Scientist: The target is the pyocin activator protein PrtN from Herbaspirillum huttiense: MTSEFNSEDGHLDLDILMARELTRQYGPLLSGENLRLALGYASKEAYRMAMARKTLPVPVFDIEFRRGKFALTLDVAKWLVEQRMKAVPGTIEGEEP

The starting minibinder is: MSEFEIYFEFLLEEYIELLRKLEENAGNPRAAAELADQIDLAEAAMEYYFRRNGLPYDFKKYRRKR

A model of the two together, with the target as the first chain:
């Protein structure tokens, strides 16, 4: 038998679990290649375009004395959970959240 | 427990762990430099998270708790 589910409490539990796991693996911030790949941008050009047009799916911000944009790992985790929910049968057709 | 409190606890736990690792590696200049960099990023994350939630950031309050 494979994995067993414990303490599943709906959406909040999944958000928390994902955020904890990703923060442990990547620290509290994602940037550079890790952020690009976590958001599903295989192309650096597409990623730069999305950043310039402010269409990235999570908030990004600058840090003093650092180059590039940063995102909270917890925000990326929440977004990933949302994407998994949309990929379940019955996928939404609208663009609005 | 609010969503803010839950996620702030994650950020604080990571920050405190980094501080412990820095103390443990004080005799290793390369490791200490890498940890100091990570600590700086963890501080930036907490500051941003507070500001995003409209809260004043009082970092010293959390550092003194060890």
């Amino acid at each position: 038998m494979t994995s067993e589910f414990n303490s599943e409490d709906g959406h909040l539990d999944l958000d928390i679990l994902m955020a904890r796991e990703l923060t442990r693996q990547y620290g509290p911030l994602l940037s550079g290649e890790n952020l690009r790949l976590a958001l599903g941008y295989a192309s650096k050009e597409a990623y730069r375009m999305a950043m310039a047009r402010k269409t990235l799916p999570v908030p990004v911000f600058d840090i003093e004395f650092r180059r590039g944009k940063f995102a909270l790992t917890l925000d990326v985790a929440k977004w990933l959970v949302e994407q998994r929910m949309k990929a379940v049968p019955g996928t939404i057709e609208g663009e609005e959240p | 427990m609010s969503e803010f409190e839950i996620y702030f606890e994650f950020l604080l736990e990571e920050y405190i762990e980094l501080l412990r690792k820095l103390e443990e590696n004080a005799g290793n200049p390369r490791a200490a430099a890498e940890l100091a960099d990570q600590i700086d990023l963890a501080e930036a994350a907490m500051e941003y998270y507070f500001r995003r939630n409209g809260l004043p950031y009082d970092f010293k309050k959390y550092r003194r708790k060890r």

Every structure and binding effect here is computed, not measured.

The first step is D37Q, where binder Asp37 forms a salt bridge with target Arg66. What does it do to binding?

Colleague: It is predicted to impair binding. Gln37 only grazes the arginine, probably because a neutral amide lacks the carboxylate's attraction to it.

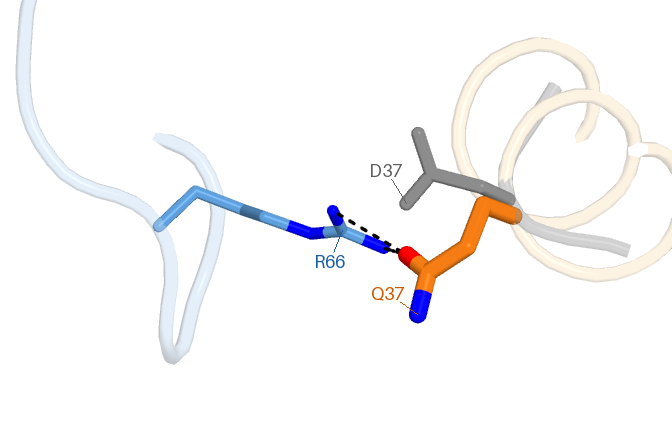
D37Q beside target Arg66, with the old side chain gray, the new one orange and the target blue. In every panel, a dashed line is a polar contact in that particular model; the text counts only contacts that most of the models share.

Scientist: Binder Tyr48 rests against target Phe61 and Leu72. Is binding lost with Y48L?

Colleague: Yes, predicted binding declines. Leu48 keeps target Phe61, but both it and binder Tyr49 lose target Leu72. Leucine may cover this hydrophobic patch less well than a broad ring.

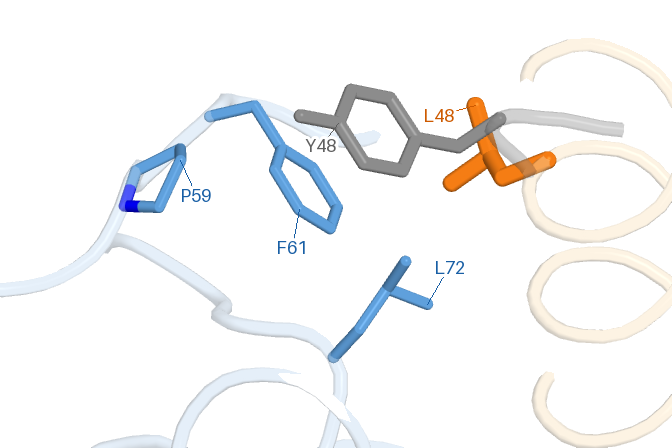
Y48L with target Pro59, Phe61 and Leu72.

Scientist: What follows from F10K+D37I+L41A? Binder Phe10 touches target Ala19 and Arg20, Asp37 pairs with target Arg66, and Leu41 meets target Leu29, Arg66 and Phe70.

Colleague: Modelled binding becomes far weaker. The binder cannot be placed reliably, so there are no new contacts to interpret. Removing two large hydrophobic groups and a salt bridge together is plausibly too much.

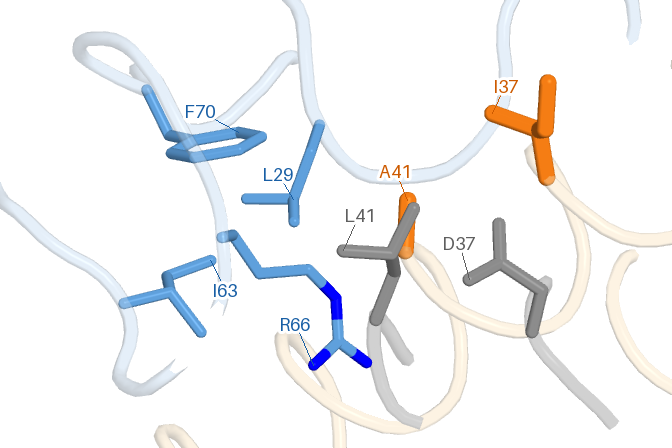
L41A and D37I with target Leu29, Ile63, Arg66 and Phe70.

Scientist: Binder Ala44 touches target Ile63. If the parent, still the starting design, acquires A44V, which way does binding move?

Colleague: Upward, the prediction says, and this becomes the parent. Val44 reaches target Leu29 as well as Ile63, so its extra methyl groups seem to fill spare hydrophobic space.

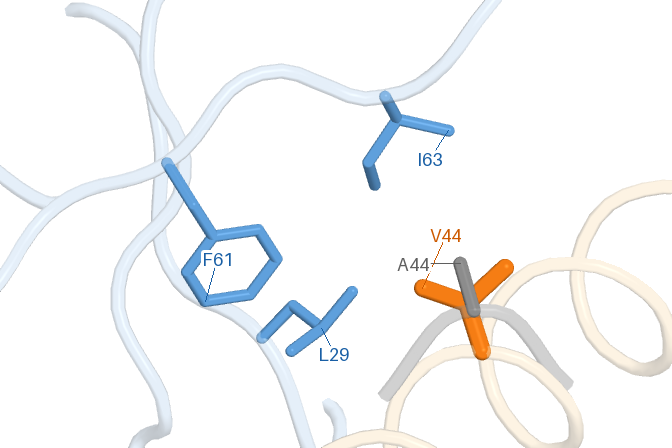
A44V with target Leu29, Phe61 and Ile63.

Scientist: Explain what F10W+D37S+Y49D does. In this parent, Phe10 lies against target Arg20, Thr23 and Arg24, Asp37 pairs with target Arg66, and Tyr49 covers target Leu72 and Leu74.

Colleague: It severely impairs predicted binding. Trp10 keeps the same neighbours, Ser37 offers a hydrogen bond in place of the salt bridge, and Asp49 retains only target Leu72. Binder Phe4 and Tyr7 gain contacts, but Glu3 loses its bridge to target Lys78. A charge beside the leucines may be costly, though no substitution can be singled out.

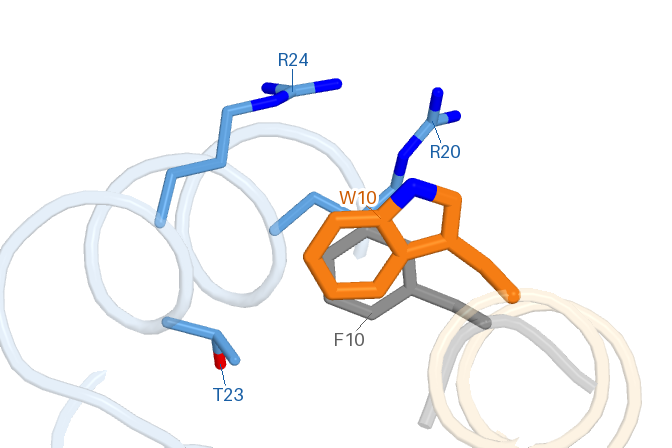
F10W with target Arg20, Thr23 and Arg24.

Scientist: Is binding lost with F10Y alone, at that same site on the target helix?

Colleague: Yes, computed binding falls sharply. Tyr10 holds target Arg20 and Thr23 but loses Arg24. The added hydroxyl may be awkward to accommodate, although the contacts hardly explain so large a drop.

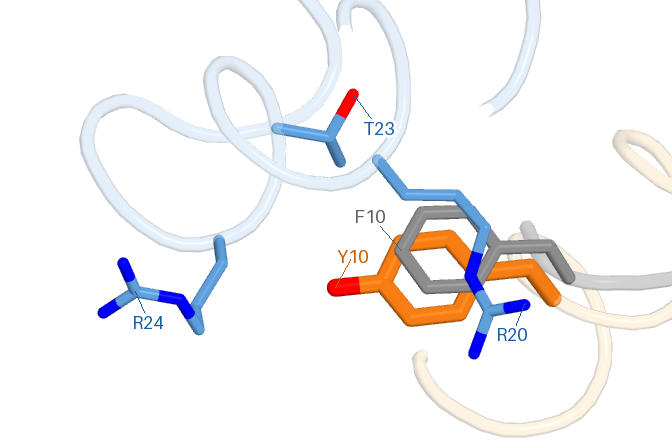
F10Y with target Arg20, Thr23 and Arg24.

Scientist: What consequence does F10Y+E14W+Y48I have? Besides binder Phe10, it replaces Glu14, which just brushes target Arg24, and Tyr48, which sits on target Phe61 and Leu72.

Colleague: Binding is expected to weaken. Tyr10 hydrogen-bonds to the backbone of target Arg20, Trp14 spreads over target Thr23, Gly27 and Pro28, and Ile48 keeps both partners. Binder Leu11 also gains target Pro28. The loss is milder than with F10Y alone, suggesting the other substitutions together partly compensate.

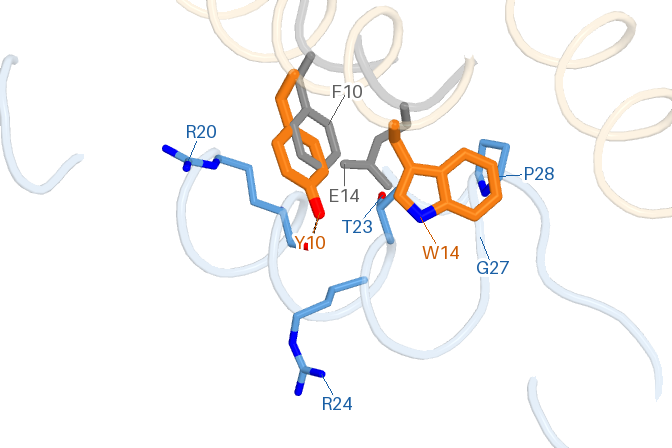
F10Y and E14W with target Arg20, Thr23, Arg24, Gly27 and Pro28.

Scientist: Suppose the parent acquires F10I+V44A+R66Q. Phe10 contacts target Arg20, Thr23 and Arg24, Val44 meets target Leu29 and Ile63, and the binder's own Arg66 has no stable partner on the target. Where does binding go?

Colleague: Upward in the predictions, making this the parent. Ile10 settles against target Ala19, Arg20 and Thr23, Ala44 keeps only target Ile63, and Gln66 stays unengaged. Along the binder's first helix, Tyr7 gains target Ile16 while losing a hydrogen bond to target Thr23, Leu11 reaches target Leu74, and Glu13 pairs with target Arg20. Binder Glu3 also escapes the like charge of target Asp15.

Isoleucine may seat that helix better. That seems likelier than a gain from undoing A44V, but no step isolates it.

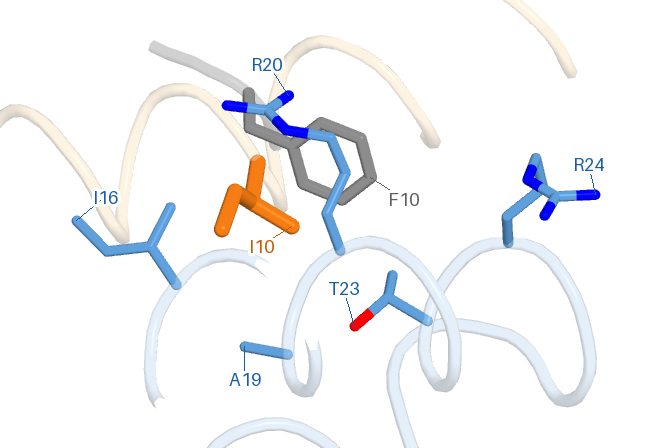
F10I with target Ile16, Ala19, Arg20, Thr23 and Arg24.

Scientist: What does E14H+Y49F+K61E do? Binder Glu14 now touches target Thr23, Tyr49 covers target Leu72 and Leu74, and binder Lys61 makes no lasting target contact.

Colleague: It leaves predicted binding about unchanged, so the parent stays. His14 adds target Pro28, Phe49 keeps both leucines and Glu61 stays off the interface, while binder Tyr7 loses target Ile16. The hydroxyl of Tyr49 looks dispensable.

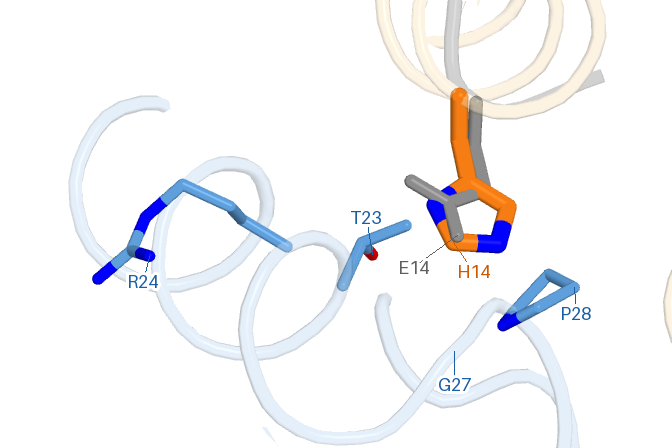
E14H with target Thr23, Arg24, Gly27 and Pro28.

Scientist: Binder Tyr7 nestles against target Ile16, Ala19 and Leu74. Is binding lost with Y7K?

Colleague: No, modelled binding is roughly preserved, though the substitution is not kept. Lys7 still touches target Ile16 and Leu74 and bridges to target Asp15, but sits near target Lys78. Binder Tyr49 also loses target Leu74. The new attraction may be offset by repulsion and lost packing.

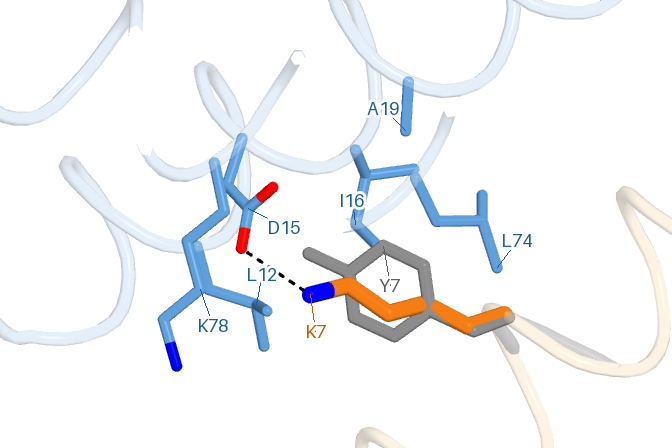
Y7K with target Leu12, Asp15, Ile16, Ala19, Leu74 and Lys78.

Scientist: Binder Ile10 contacts target Ala19, Arg20 and Thr23. What comes of I10D?

Colleague: Predicted binding becomes far weaker. Asp10 forms a salt bridge with target Arg20 but gives up the packing, and binder Glu13 loses its own bridge to that arginine. Binder Tyr7 and Leu11 shed hydrophobic contacts too. Apparently a charge pair cannot replace a nonpolar fit here.

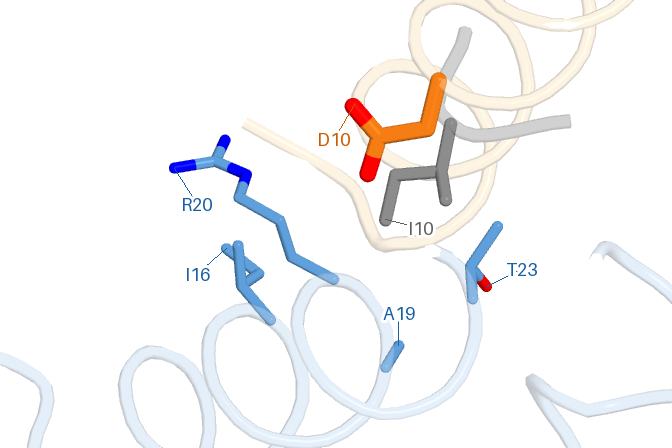
I10D with target Ile16, Ala19, Arg20 and Thr23.

Scientist: Which way would E9Q+E14H+Y49F move binding? Binder Glu9 has no persistent target contact, Glu14 touches target Thr23, and Tyr49 covers target Leu72 and Leu74.

Colleague: Probably nowhere; the prediction stays about flat and the parent stands. Gln9 remains unengaged, His14 adds target Gly27 and Pro28, and Phe49 holds both leucines, again suggesting that the ring suffices.

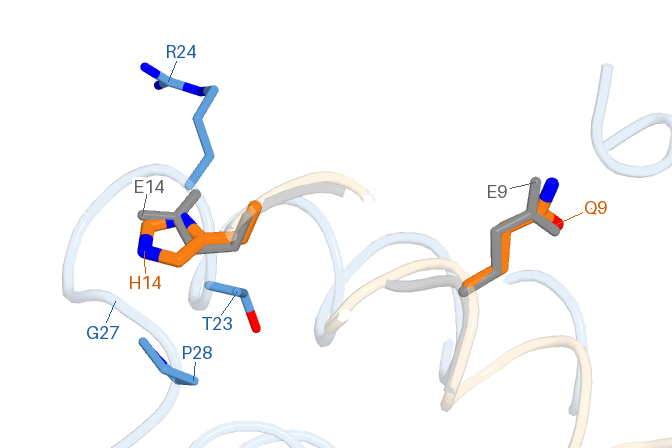
E14H and E9Q with target Thr23, Arg24, Gly27 and Pro28.

Scientist: Explain what E14H does alone, replacing that glutamate beside target Thr23.

Colleague: It leaves computed binding much the same and is not carried forward. His14 touches target Thr23 and Pro28, so extra contact with this target loop seems to be worth little.

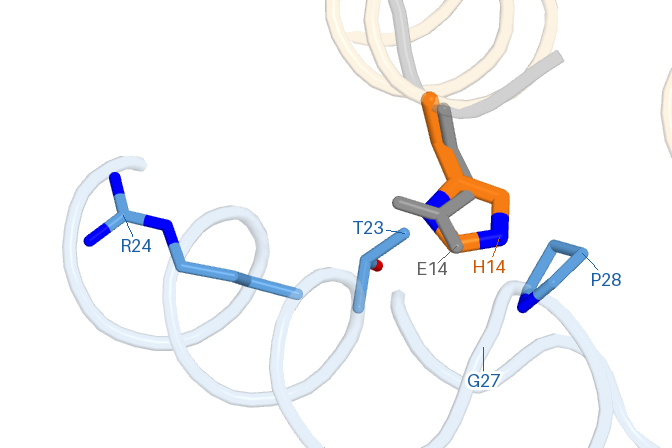
E14H with target Thr23, Arg24, Gly27 and Pro28.

Scientist: Binder Ile6 leans on target Ile16. Does I6Y cost any binding?

Colleague: No, binding is expected to hold about level, and the parent is retained. Tyr6 spans target Leu12 and Ile16, and binder Ile10 gains the latter too. There appears to be room for a ring, but little reward.

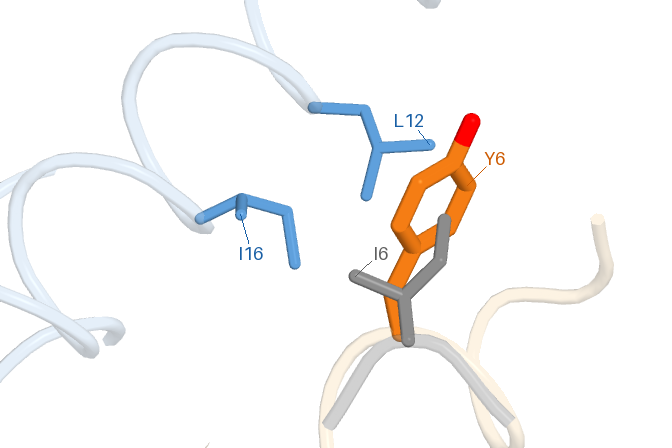
I6Y with target Leu12 and Ile16.

Scientist: Binder Arg52 forms a salt bridge with target Asp75. What is the consequence of R52Y?

Colleague: Modelled binding becomes weaker. Tyr52 rests on target Pro59 instead, which presumably does not repay the lost charge pair.

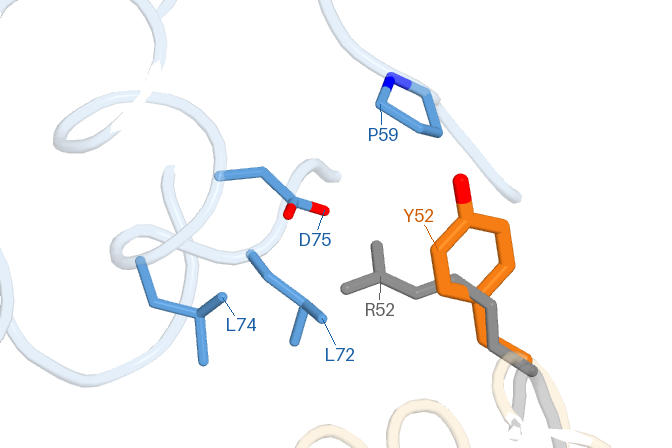
R52Y with target Pro59, Leu72, Leu74 and Asp75.

Scientist: Imagine the parent acquires I10M+Y49R+R52Q. Ile10 meets target Ala19, Arg20 and Thr23, Tyr49 covers target Leu72 and Leu74, and Arg52 pairs with target Asp75. Where would binding move?

Colleague: Steeply downward, by prediction. Met10 trades target Thr23 for Ile16, Arg49 still touches both leucines, and Gln52 hydrogen-bonds to target Asp75. Charge on a hydrophobic patch and the lost salt bridge could both contribute, despite a new bridge from binder Asp40 to target Arg66.

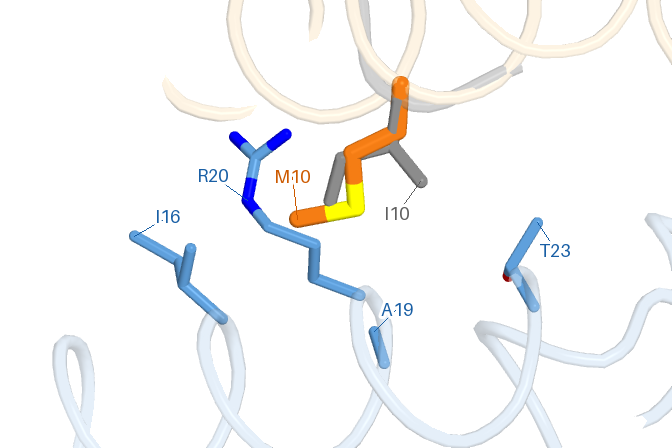
I10M with target Ile16, Ala19, Arg20 and Thr23.

Scientist: Which design comes out best overall?

Colleague: The one from F10I+V44A+R66Q, whose interface is confidently predicted. With alanine restored at position 44, it differs from the start only by F10I+R66Q: MSEFEIYFEILLEEYIELLRKLEENAGNPRAAAELADQIDLAEAAMEYYFRRNGLPYDFKKYRRKQ

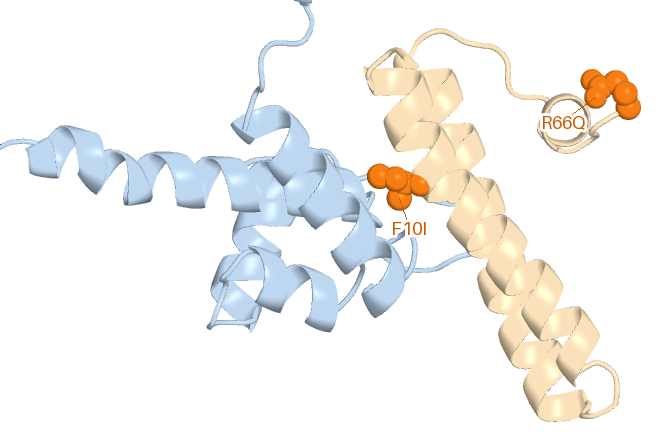
The final complex, with the target pale blue, the binder pale orange and the side chains changed by F10I+R66Q as orange spheres.

Scientist: So what does this target want from a binder?

Colleague: The predictions favor a hydrophobic centre flanked by salt bridges. On the binder's first helix, position 10 is especially sensitive. The best design puts nonpolar isoleucine against target Ala19, Arg20 and Thr23, while tyrosine and aspartate are residues to avoid there. Positions 6, 7 and 14 tolerate tyrosine, lysine and histidine respectively, without clear gain.

On the second helix, they favor tyrosine over leucine at 48, against target Phe61 and Leu72, and an aromatic ring at 49, against target Leu72 and Leu74. Position 44 suits a small nonpolar side chain, with valine ahead of alanine in the only direct comparison. Charge at 49 and trimming binder Leu41 look risky, though both appear only in combinations.

At the edges, the predictions favor keeping binder Asp37 opposite target Arg66 and binder Arg52 opposite target Asp75, and avoiding neutral replacements for either.